# A nanobody against a DUF6968 domain

A tryptophan sits on one strand of the DUF6968 domain-containing protein from Hyphomicrobiales, just ahead of a loop that begins with a proline and an aspartate. The surface around it mixes aromatic rings with charged side chains, and it is our target for a nanobody. The structures and outcomes that follow are predictions from a structural model, plausible but never measured.

Target sequence: MLIAHRDLTFVTASKDTLKVPVCLFAPEGSDKHWWCRYTIGWPDGTYASKGYGVDQFQAIWHTMQKIGSDIYFSDYHKAGRLYFENSGSGYGFPVPKSARNLLVGDDKRFDG

Starting nanobody: DVQLVESGGGLVQAGGSLRLSCAASGFTLSDYNTYWGRQAPGKGREWVSGILRFDGDGYYADSVKGRFTISRDNAKNTLYLQMNNLKPEDTALYYCARRDKEDLLFDYWGQGTQVTVSS

A model of the two together, with the target as the first chain:
């Protein structure tokens, strides 16, 4: 079940824009093993993965951090052609502590 | 089998230029996001420059912007890195790599070619 979505924007070399949908799905699992699926609709192919936690809250939190990390480590972010709302304003996802130095714009104002 | 074979490294004086080549086999280079990375002695791997599959534009780490140019020859299935105004801190093993489309845990990379910049 889809529980959240956000469209990022990718700018092509010809200056056209494409939507990059980010989708988060409801946690699944039992006992101490929970996971959330997510997708990122990159311009040339949809990426799917999941984050894990010991309960539903931790699974959601870790998955949001994984989404943030995947965006910042992506070739699309590195190329400077990916944004949410405004170029350079960040993407509105948390990242793991080890990736906080990569944050730009409004993302820098989150304490995590 | 997927293979990436780098060449063109060597010893060069500071201020000099080199052109690295990466011959790809077992896949079509333009079907994947590809990049050059480097590893200096005793340091971790550093991403240097990449080309997006989607439209073939090159992009660069700040440390090499304006000095290095990445390009791709689709007919030769070869990725290039033109390195100008080389500095001693550019000394490293340079390797090319391909992103996997479906599993971001896997990059395919070659053995690398050594670049040594003397002052």
């Amino acid at each position: 079940m889809l529980i959240a979505h956000r469209d990022l924007t990718f700018v092509t070399a010809s200056k056209d824009t494409l939507k990059v949908p980010v989708c988060l799905f409801a946690p699944e699992g039992s006992d101490k093993h929970w996971w959330c699926r997510y997708t990122i609709g990159w311009p040339d192919g949809t990426y799917a993965s999941k984050g894990y936690g010991v309960d539903q809250f931790q699974a959601i939190w870790h998955t949001m951090q994984k989404i943030g990390s995947d965006i910042y480590f992506s070739d699309y972010h590195k190329a400077g052609r990916l944004y949410f709302e405004n170029s350079g304003s960040g993407y509105g996802f948390p990242v793991p502590k080890s990736a906080r130095n990569l944050l730009v714009g409004d993302d820098k104002r989150f304490d995590g | 089998d997927v293979q990436l074979v780098e060449s063109g490294g060597g010893l060069v004086q500071a201020g000099g230029s080199l052109r690295l080549s990466c011959a790809a086999s077992g896949f079509t280079l333009s079907d994947y996001n590809t990049y050059w990375g480097r590893q200096a002695p005793g340091k971790g791997r550093e991403w240097v420059s990449g080309i997006l599959r989607f439209d073939g534009d090159g992009y660069y780490a700040d440390s090499v912007k304006g000095r290095f140019t990445i390009s791709r020859d689709n007919a030769k299935n070869t990725l290039y890195l033109q390195m100008n105004n080389l500095k001693p801190e550019d000394t490293a093993l340079y390797y090319c790599a391909r992103r996997d489309k479906e599993d971001l845990l896997f990059d395919y990379w070659g053995q690398g070619t050594q670049v040594t910049v003397s002052s």

Numbering runs sequentially along each chain, without an antibody scheme. Each variant is compared with the parent sequence, meaning the best design up to that point. The starting nanobody has no reliable placement on the target, so we begin without contacts to read.

## The CDR2 and CDR3 loops

So, L52W/D57W versus the parent sequence: the variant is predicted to bind more weakly. Tryptophans replace a leucine and an aspartate in CDR2, offering plenty of aromatic surface, but the binder still finds no definite position.

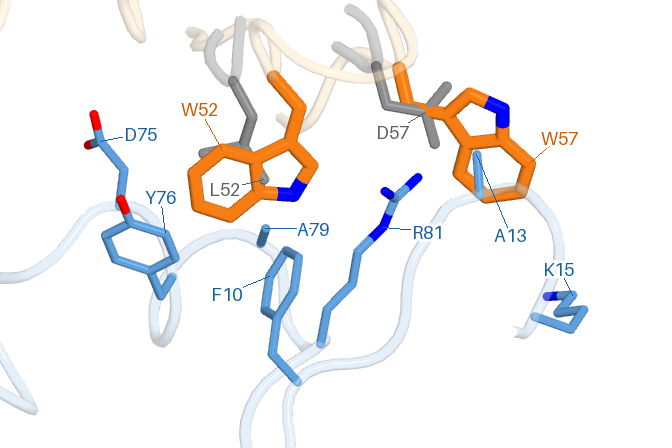
The L52W/D57W swaps, with old side chains in gray, new ones in orange and target residues, including Phe10, Asp75, Tyr76 and Arg81, in blue. Here and below, any dashes link polar atoms that lie close in one sampled model; the text follows the consensus of the predictions, so the two can differ.

D55W probably leaves the binder holding the target less tightly, by the model's estimate. Another CDR2 acid gives way to a large ring, and with neither version docked convincingly, contacts cannot explain the loss.

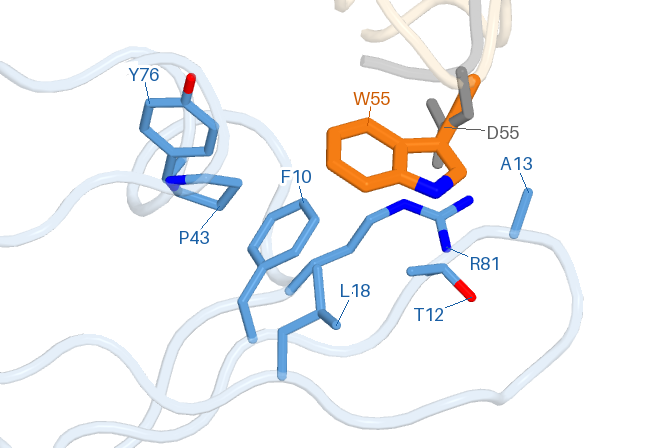
The D55W swap, with target residues including Phe10, Ala13, Pro43 and Arg81.

Swapped into the parent sequence, D55L impairs predicted binding. The complex remains ill defined, but leucine is much smaller than tryptophan, so losing the aspartate may matter more than the size of its replacement.

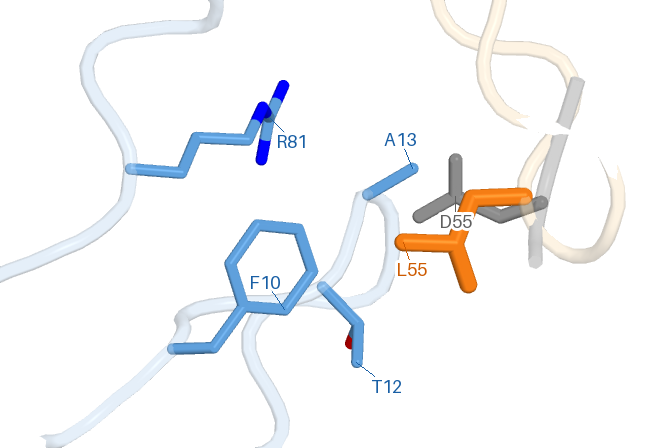
The D55L swap, with the target's Phe10, Thr12, Ala13 and Arg81.

Carrying L52N/D55W/Y59K, the binder is expected to bind worse than the parent sequence. CDR2 trades a leucine for an amide, an acid for a ring and a tyrosine for a positive charge. No dependable arrangement emerges to separate their effects, and the starting sequence stays as parent.

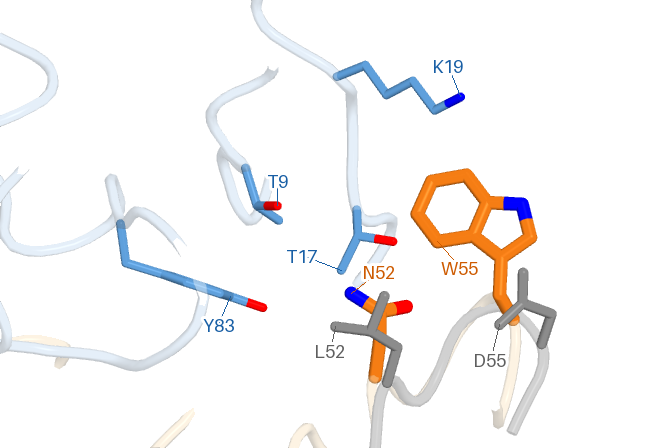
The D55W and L52N swaps, with the old binder overlaid on the new pose beside the target's Thr9, Thr17, Lys19 and Tyr83.

Next is D57S/L104P: a predicted improvement on the parent sequence. The binder now settles into place, with Ser57 in CDR2 hydrogen bonding to the target's Arg81 and Pro104 in CDR3 resting on the target's Tyr47. Serine offers a compact hydroxyl, while proline stiffens a loop and sits well against aromatic rings. Either could be responsible, and both are carried forward.

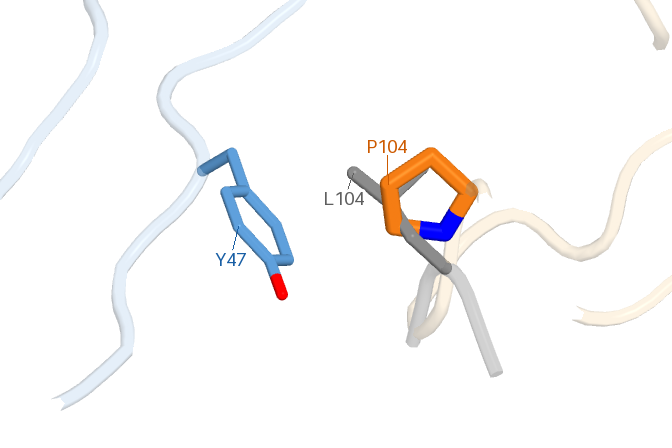
The L104P swap, with the target's Tyr47.

## Around the target's Phe10 and Ala13

Against the new parent sequence, F54R/R99H/E102A is predicted to bind far more weakly. In the parent, the binder's Phe54 covers the target's Phe10, Thr12, Leu18 and Pro43. In CDR3, Arg99 forms a salt bridge with the target's Asp75, and Glu102 only grazes the target's Tyr47. The variant loses its defined placement. Putting a charge on a greasy patch and removing a salt bridge are both plausible causes.

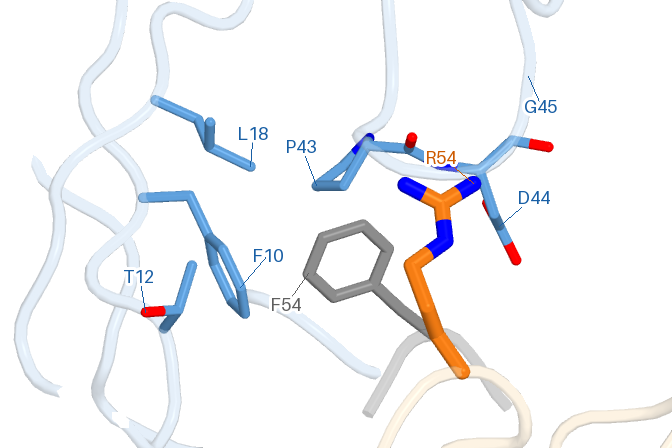
The F54R swap, overlaid on the earlier design's pose, with target residues including Phe10, Leu18, Pro43 and Asp44.

F54I probably leaves the binder gripping more tightly, according to the model. Ile54 in CDR2 keeps the target's Phe10 and Pro43 but gives up its Thr12 and Leu18. The gain comes despite a smaller footprint, which suggests that a compact, branched side chain fits this patch more comfortably than a ring. Ile54 joins the parent sequence.

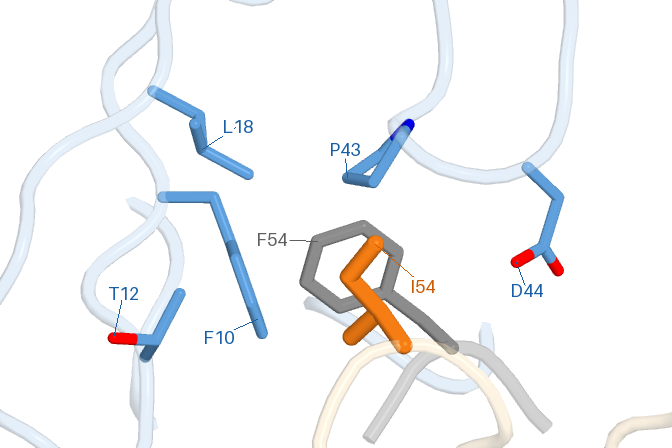
The F54I swap, with the target's Phe10, Thr12, Leu18, Pro43 and Asp44.

Introduced into that parent, D55Y severely impairs computed binding. We can now see what the binder's Asp55 does: it lies against the target's Ala13, hydrogen bonds to that residue's backbone and pairs with the target's Arg81. With tyrosine, the binder no longer docks reliably. A short carboxylate seems to be needed between these target loops, in keeping with the earlier losses from tryptophan and leucine.

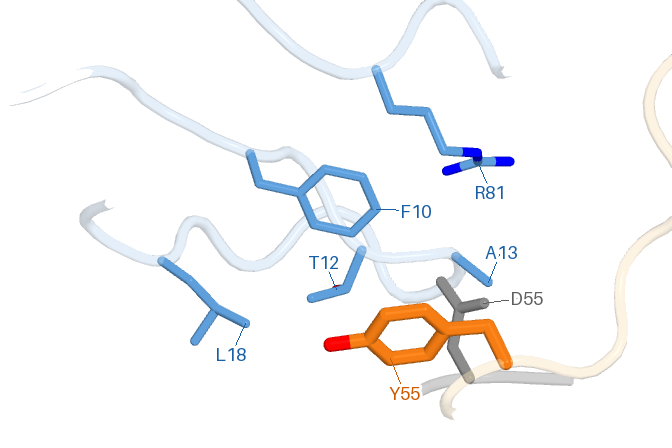
The D55Y swap, with the target's Phe10, Thr12, Ala13, Leu18 and Arg81.

## CDR1, CDR3 and their neighbours

With N33V/D55W/R99H, the binder is predicted to bind far worse than the parent sequence. Asn33 in CDR1 normally hydrogen bonds to the target's Asp75, which valine's side chain cannot do. The other swaps remove the charges behind the salt bridges from the binder's Asp55 and Arg99. No clear complex survives, and the blame cannot be divided among these polar losses.

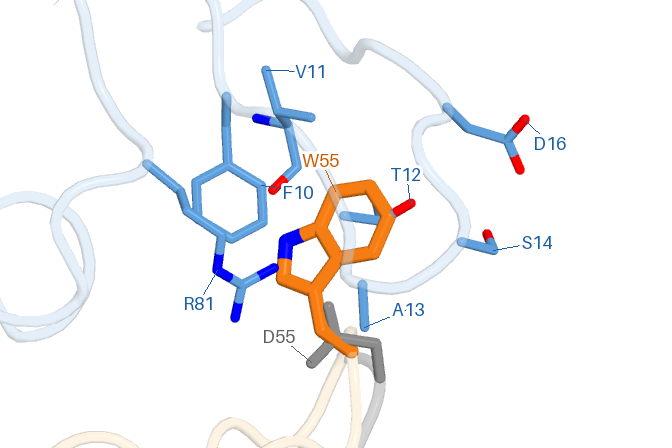
The D55W swap, overlaid on the earlier design's pose, with target residues including Phe10, Thr12, Ala13 and Arg81.

Now N33D alone: a large predicted regression from the parent sequence. Aspartate has nearly the shape of asparagine, but replaces the amide that donates a hydrogen bond to the target's Asp75 with a negative charge. The binder's position becomes uncertain, probably because acid now faces acid.

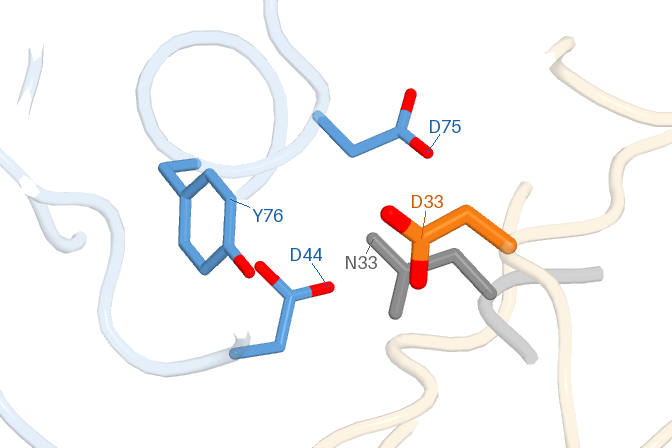
The N33D swap, with the target's Asp44, Asp75 and Tyr76.

So, G58P/E102Y/D107S versus the parent sequence: the variant binds tighter in the model. Binder positions 58 in CDR2 and 107 in CDR3 make no lasting target contact before or after, and Tyr102 only brushes the target's Tyr47, as the glutamate did. The gains appear nearby, where the binder's Asp103 now meets the target's Tyr47 and the binder's Leu105 lies against the target's Asp70 and Phe73. The swaps may adjust loop shape, or help by shedding negative charge near an acidic surface. None is isolated, and all three are carried forward.

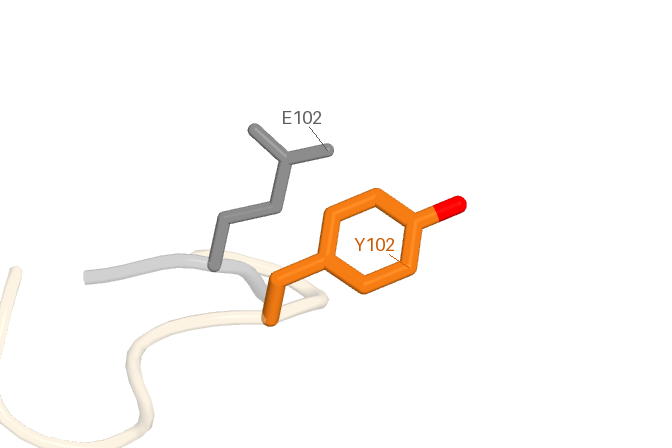
The E102Y swap, with no target residue near enough to draw.

D55M/P104W probably leaves the binder much less tightly attached, as modelled. The parent's Pro104 nestles against the target's Trp42 and Tyr47, where tryptophan may be too bulky and would also free the backbone. Methionine, meanwhile, cannot reproduce the binder's Asp55 salt bridge to the target's Arg81. Either swap could explain why the variant has no settled orientation.

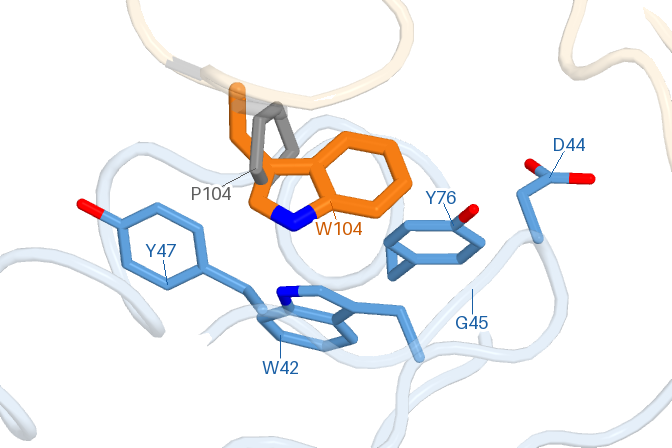
The P104W swap, with the target's Trp42, Asp44, Gly45, Tyr47 and Tyr76.

Swapped into the parent sequence, N33H/I54L/P104I sharply reduces predicted binding. Here the variant stays docked, so we can read the changes. The binder's Asn33 hydrogen bonds to the target's Asp75 and Tyr76, whereas His33 bonds to the target's Asp44 and merely leans on its Tyr76. On the binder, Leu54 keeps the partners of Ile54, Ile104 holds the target's Trp42 but loses its Tyr47, and the unchanged Leu52 parts from the target's Tyr76. The contacts point toward binder positions 33 and 104, without clearing 54.

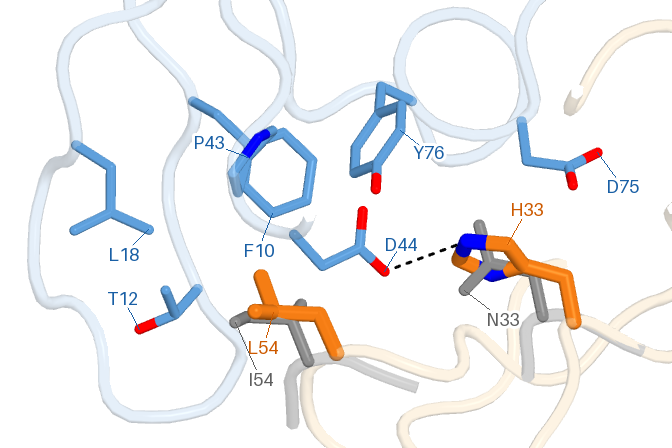
The I54L and N33H swaps, with target residues including Phe10, Pro43, Asp44, Asp75 and Tyr76.

## The target's Pro43 loop and Asp75 helix

Carrying T34V/I54R/S57T, the binder is expected to bind far worse than the parent sequence. Position 34 in CDR1 has no consistent target contact either way. The binder's Arg54 leaves the target's Phe10, hydrogen bonds to the backbone of its Pro43 and forms a salt bridge with its Asp44. The binder's Thr57 loses serine's hydrogen bond to the target's Arg81, and the whole nanobody shifts, taking its Leu52 off the target's Tyr76. The new polar contacts apparently do not repay these losses.

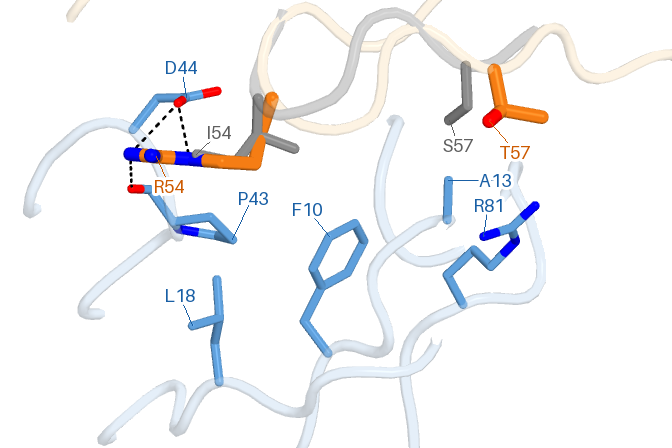
The I54R and S57T swaps, with target residues including Phe10, Ala13, Pro43, Asp44 and Arg81.

Then I54E/Y59I/D103N: a large step back from the parent sequence in predicted binding. The binder's Glu54 touches the target's Leu18 and Pro43 but leaves its Phe10, placing a charge on nonpolar surface. Ile59 in CDR2 still covers the target's Asp75, Lys78 and Ala79, but lacks tyrosine's hydrogen bond to that aspartate, against which the binder's Arg99 also stops packing. Asn103 in CDR3 stays on the target's Tyr47, so the other two swaps are the likelier causes.

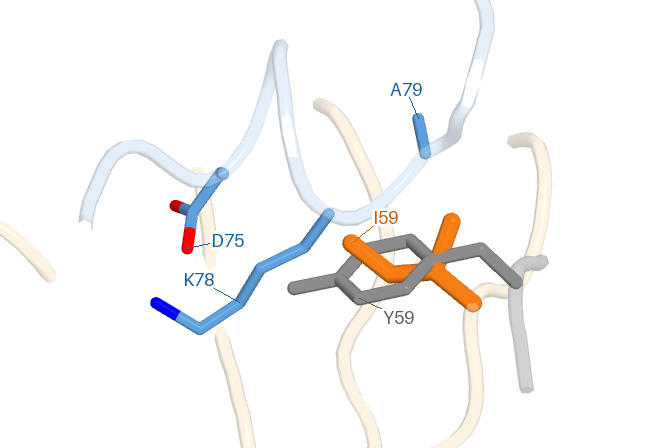
The Y59I swap, with the target's Asp75, Lys78 and Ala79.

Set against the parent sequence, L52Y is computed to bind far more weakly. The binder's Leu52 is tucked among the target's Phe10, Asp75, Tyr76 and Ala79, where strand meets helix. Tyrosine leaves no trustworthy docking, probably because its long, rigid side chain does not fit that space.

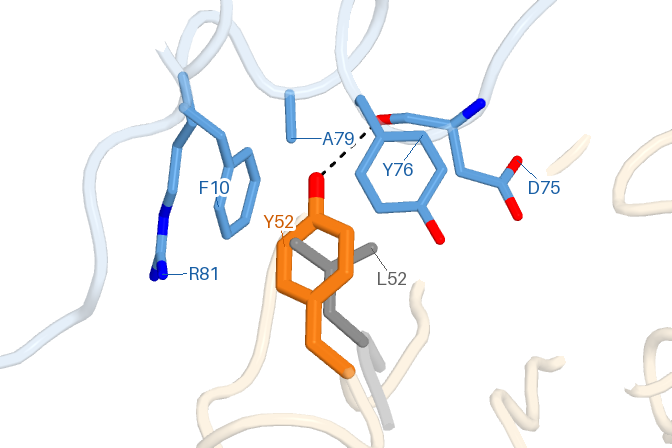
The L52Y swap, with the target's Phe10, Asp75, Tyr76, Ala79 and Arg81.

R53N/Y59N/R99V probably leaves the binder with a much looser hold, by prediction. The parent's Arg53 in CDR2 forms a salt bridge with the target's Asp44, while the parent's Tyr59 and Arg99 both engage the target's Asp75. Shorter, neutral replacements presumably leave these acids without their partners, and the model can no longer place the binder with confidence.

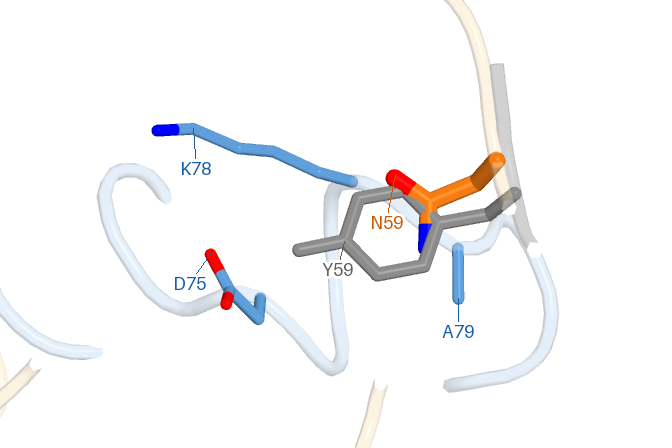
The Y59N swap, with the target's Asp75, Lys78 and Ala79.

Put into the parent sequence, N33R greatly impairs predicted binding. The binder's Arg33 gives up the hydrogen bonds to the target's Asp75 and Tyr76 for a salt bridge with its Asp44. The binder's Arg53 loses its own bridge to that same acid, and its Arg99 no longer packs against the target's Asp75. The new arginine seems to displace an existing partner while abandoning asparagine's job.

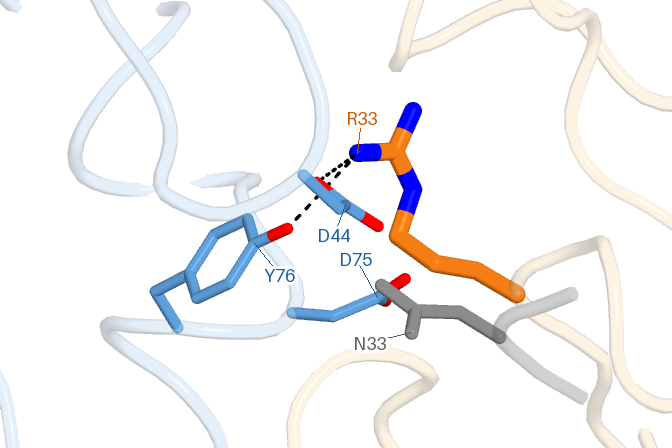
The N33R swap, with the target's Asp44, Asp75 and Tyr76.

## The whole interface

The best design carries F54I/D57S/G58P/E102Y/L104P/D107S. It is predicted to bind far better than the starting nanobody, although confidence in its interface is only moderate.

Final sequence: DVQLVESGGGLVQAGGSLRLSCAASGFTLSDYNTYWGRQAPGKGREWVSGILRIDGSPYYADSVKGRFTISRDNAKNTLYLQMNNLKPEDTALYYCARRDKYDPLFSYWGQGTQVTVSS

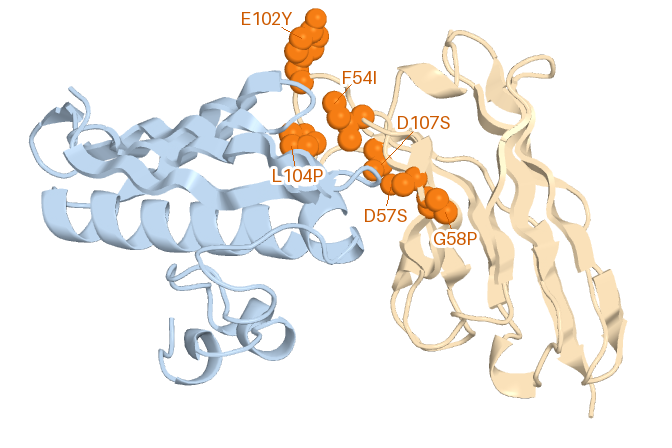
The final complex, with the target in pale blue, the binder in pale orange and side chains that differ from the start as orange spheres.

The predictions favor a compact hydrophobic centre in CDR2, with Leu52 between the target's Phe10 and Tyr76, and Ile54 on the target's Phe10 and Pro43. CDR3 extends the packing, laying Pro104 on the target's Trp42 and Tyr47, Asp103 on that same tyrosine, and Leu105 on the target's Asp70 and Phe73. The framework's Trp47 rests on the target's Lys78.

Around this centre, they favor closely matched polar partners. The target's Asp75 takes an amide from the binder's Asn33, a hydroxyl from its Tyr59 and a positive charge from its Arg99, even though that arginine lies near the target's Lys78. The target's Asp44 pairs with the binder's Arg53, and the target's Arg81 with the binder's short Asp55 and Ser57. The evidence is firmest at binder positions 33, 52, 54 and 55, where swaps are tested alone.

On the binder, the predictions argue against rings at 52, hydrophobic replacements at 55 and either charge at 33. From combined swaps only, they also disfavor charge at 54 and bulk at 104. A new salt bridge is no bargain in these models when it costs contacts already in place.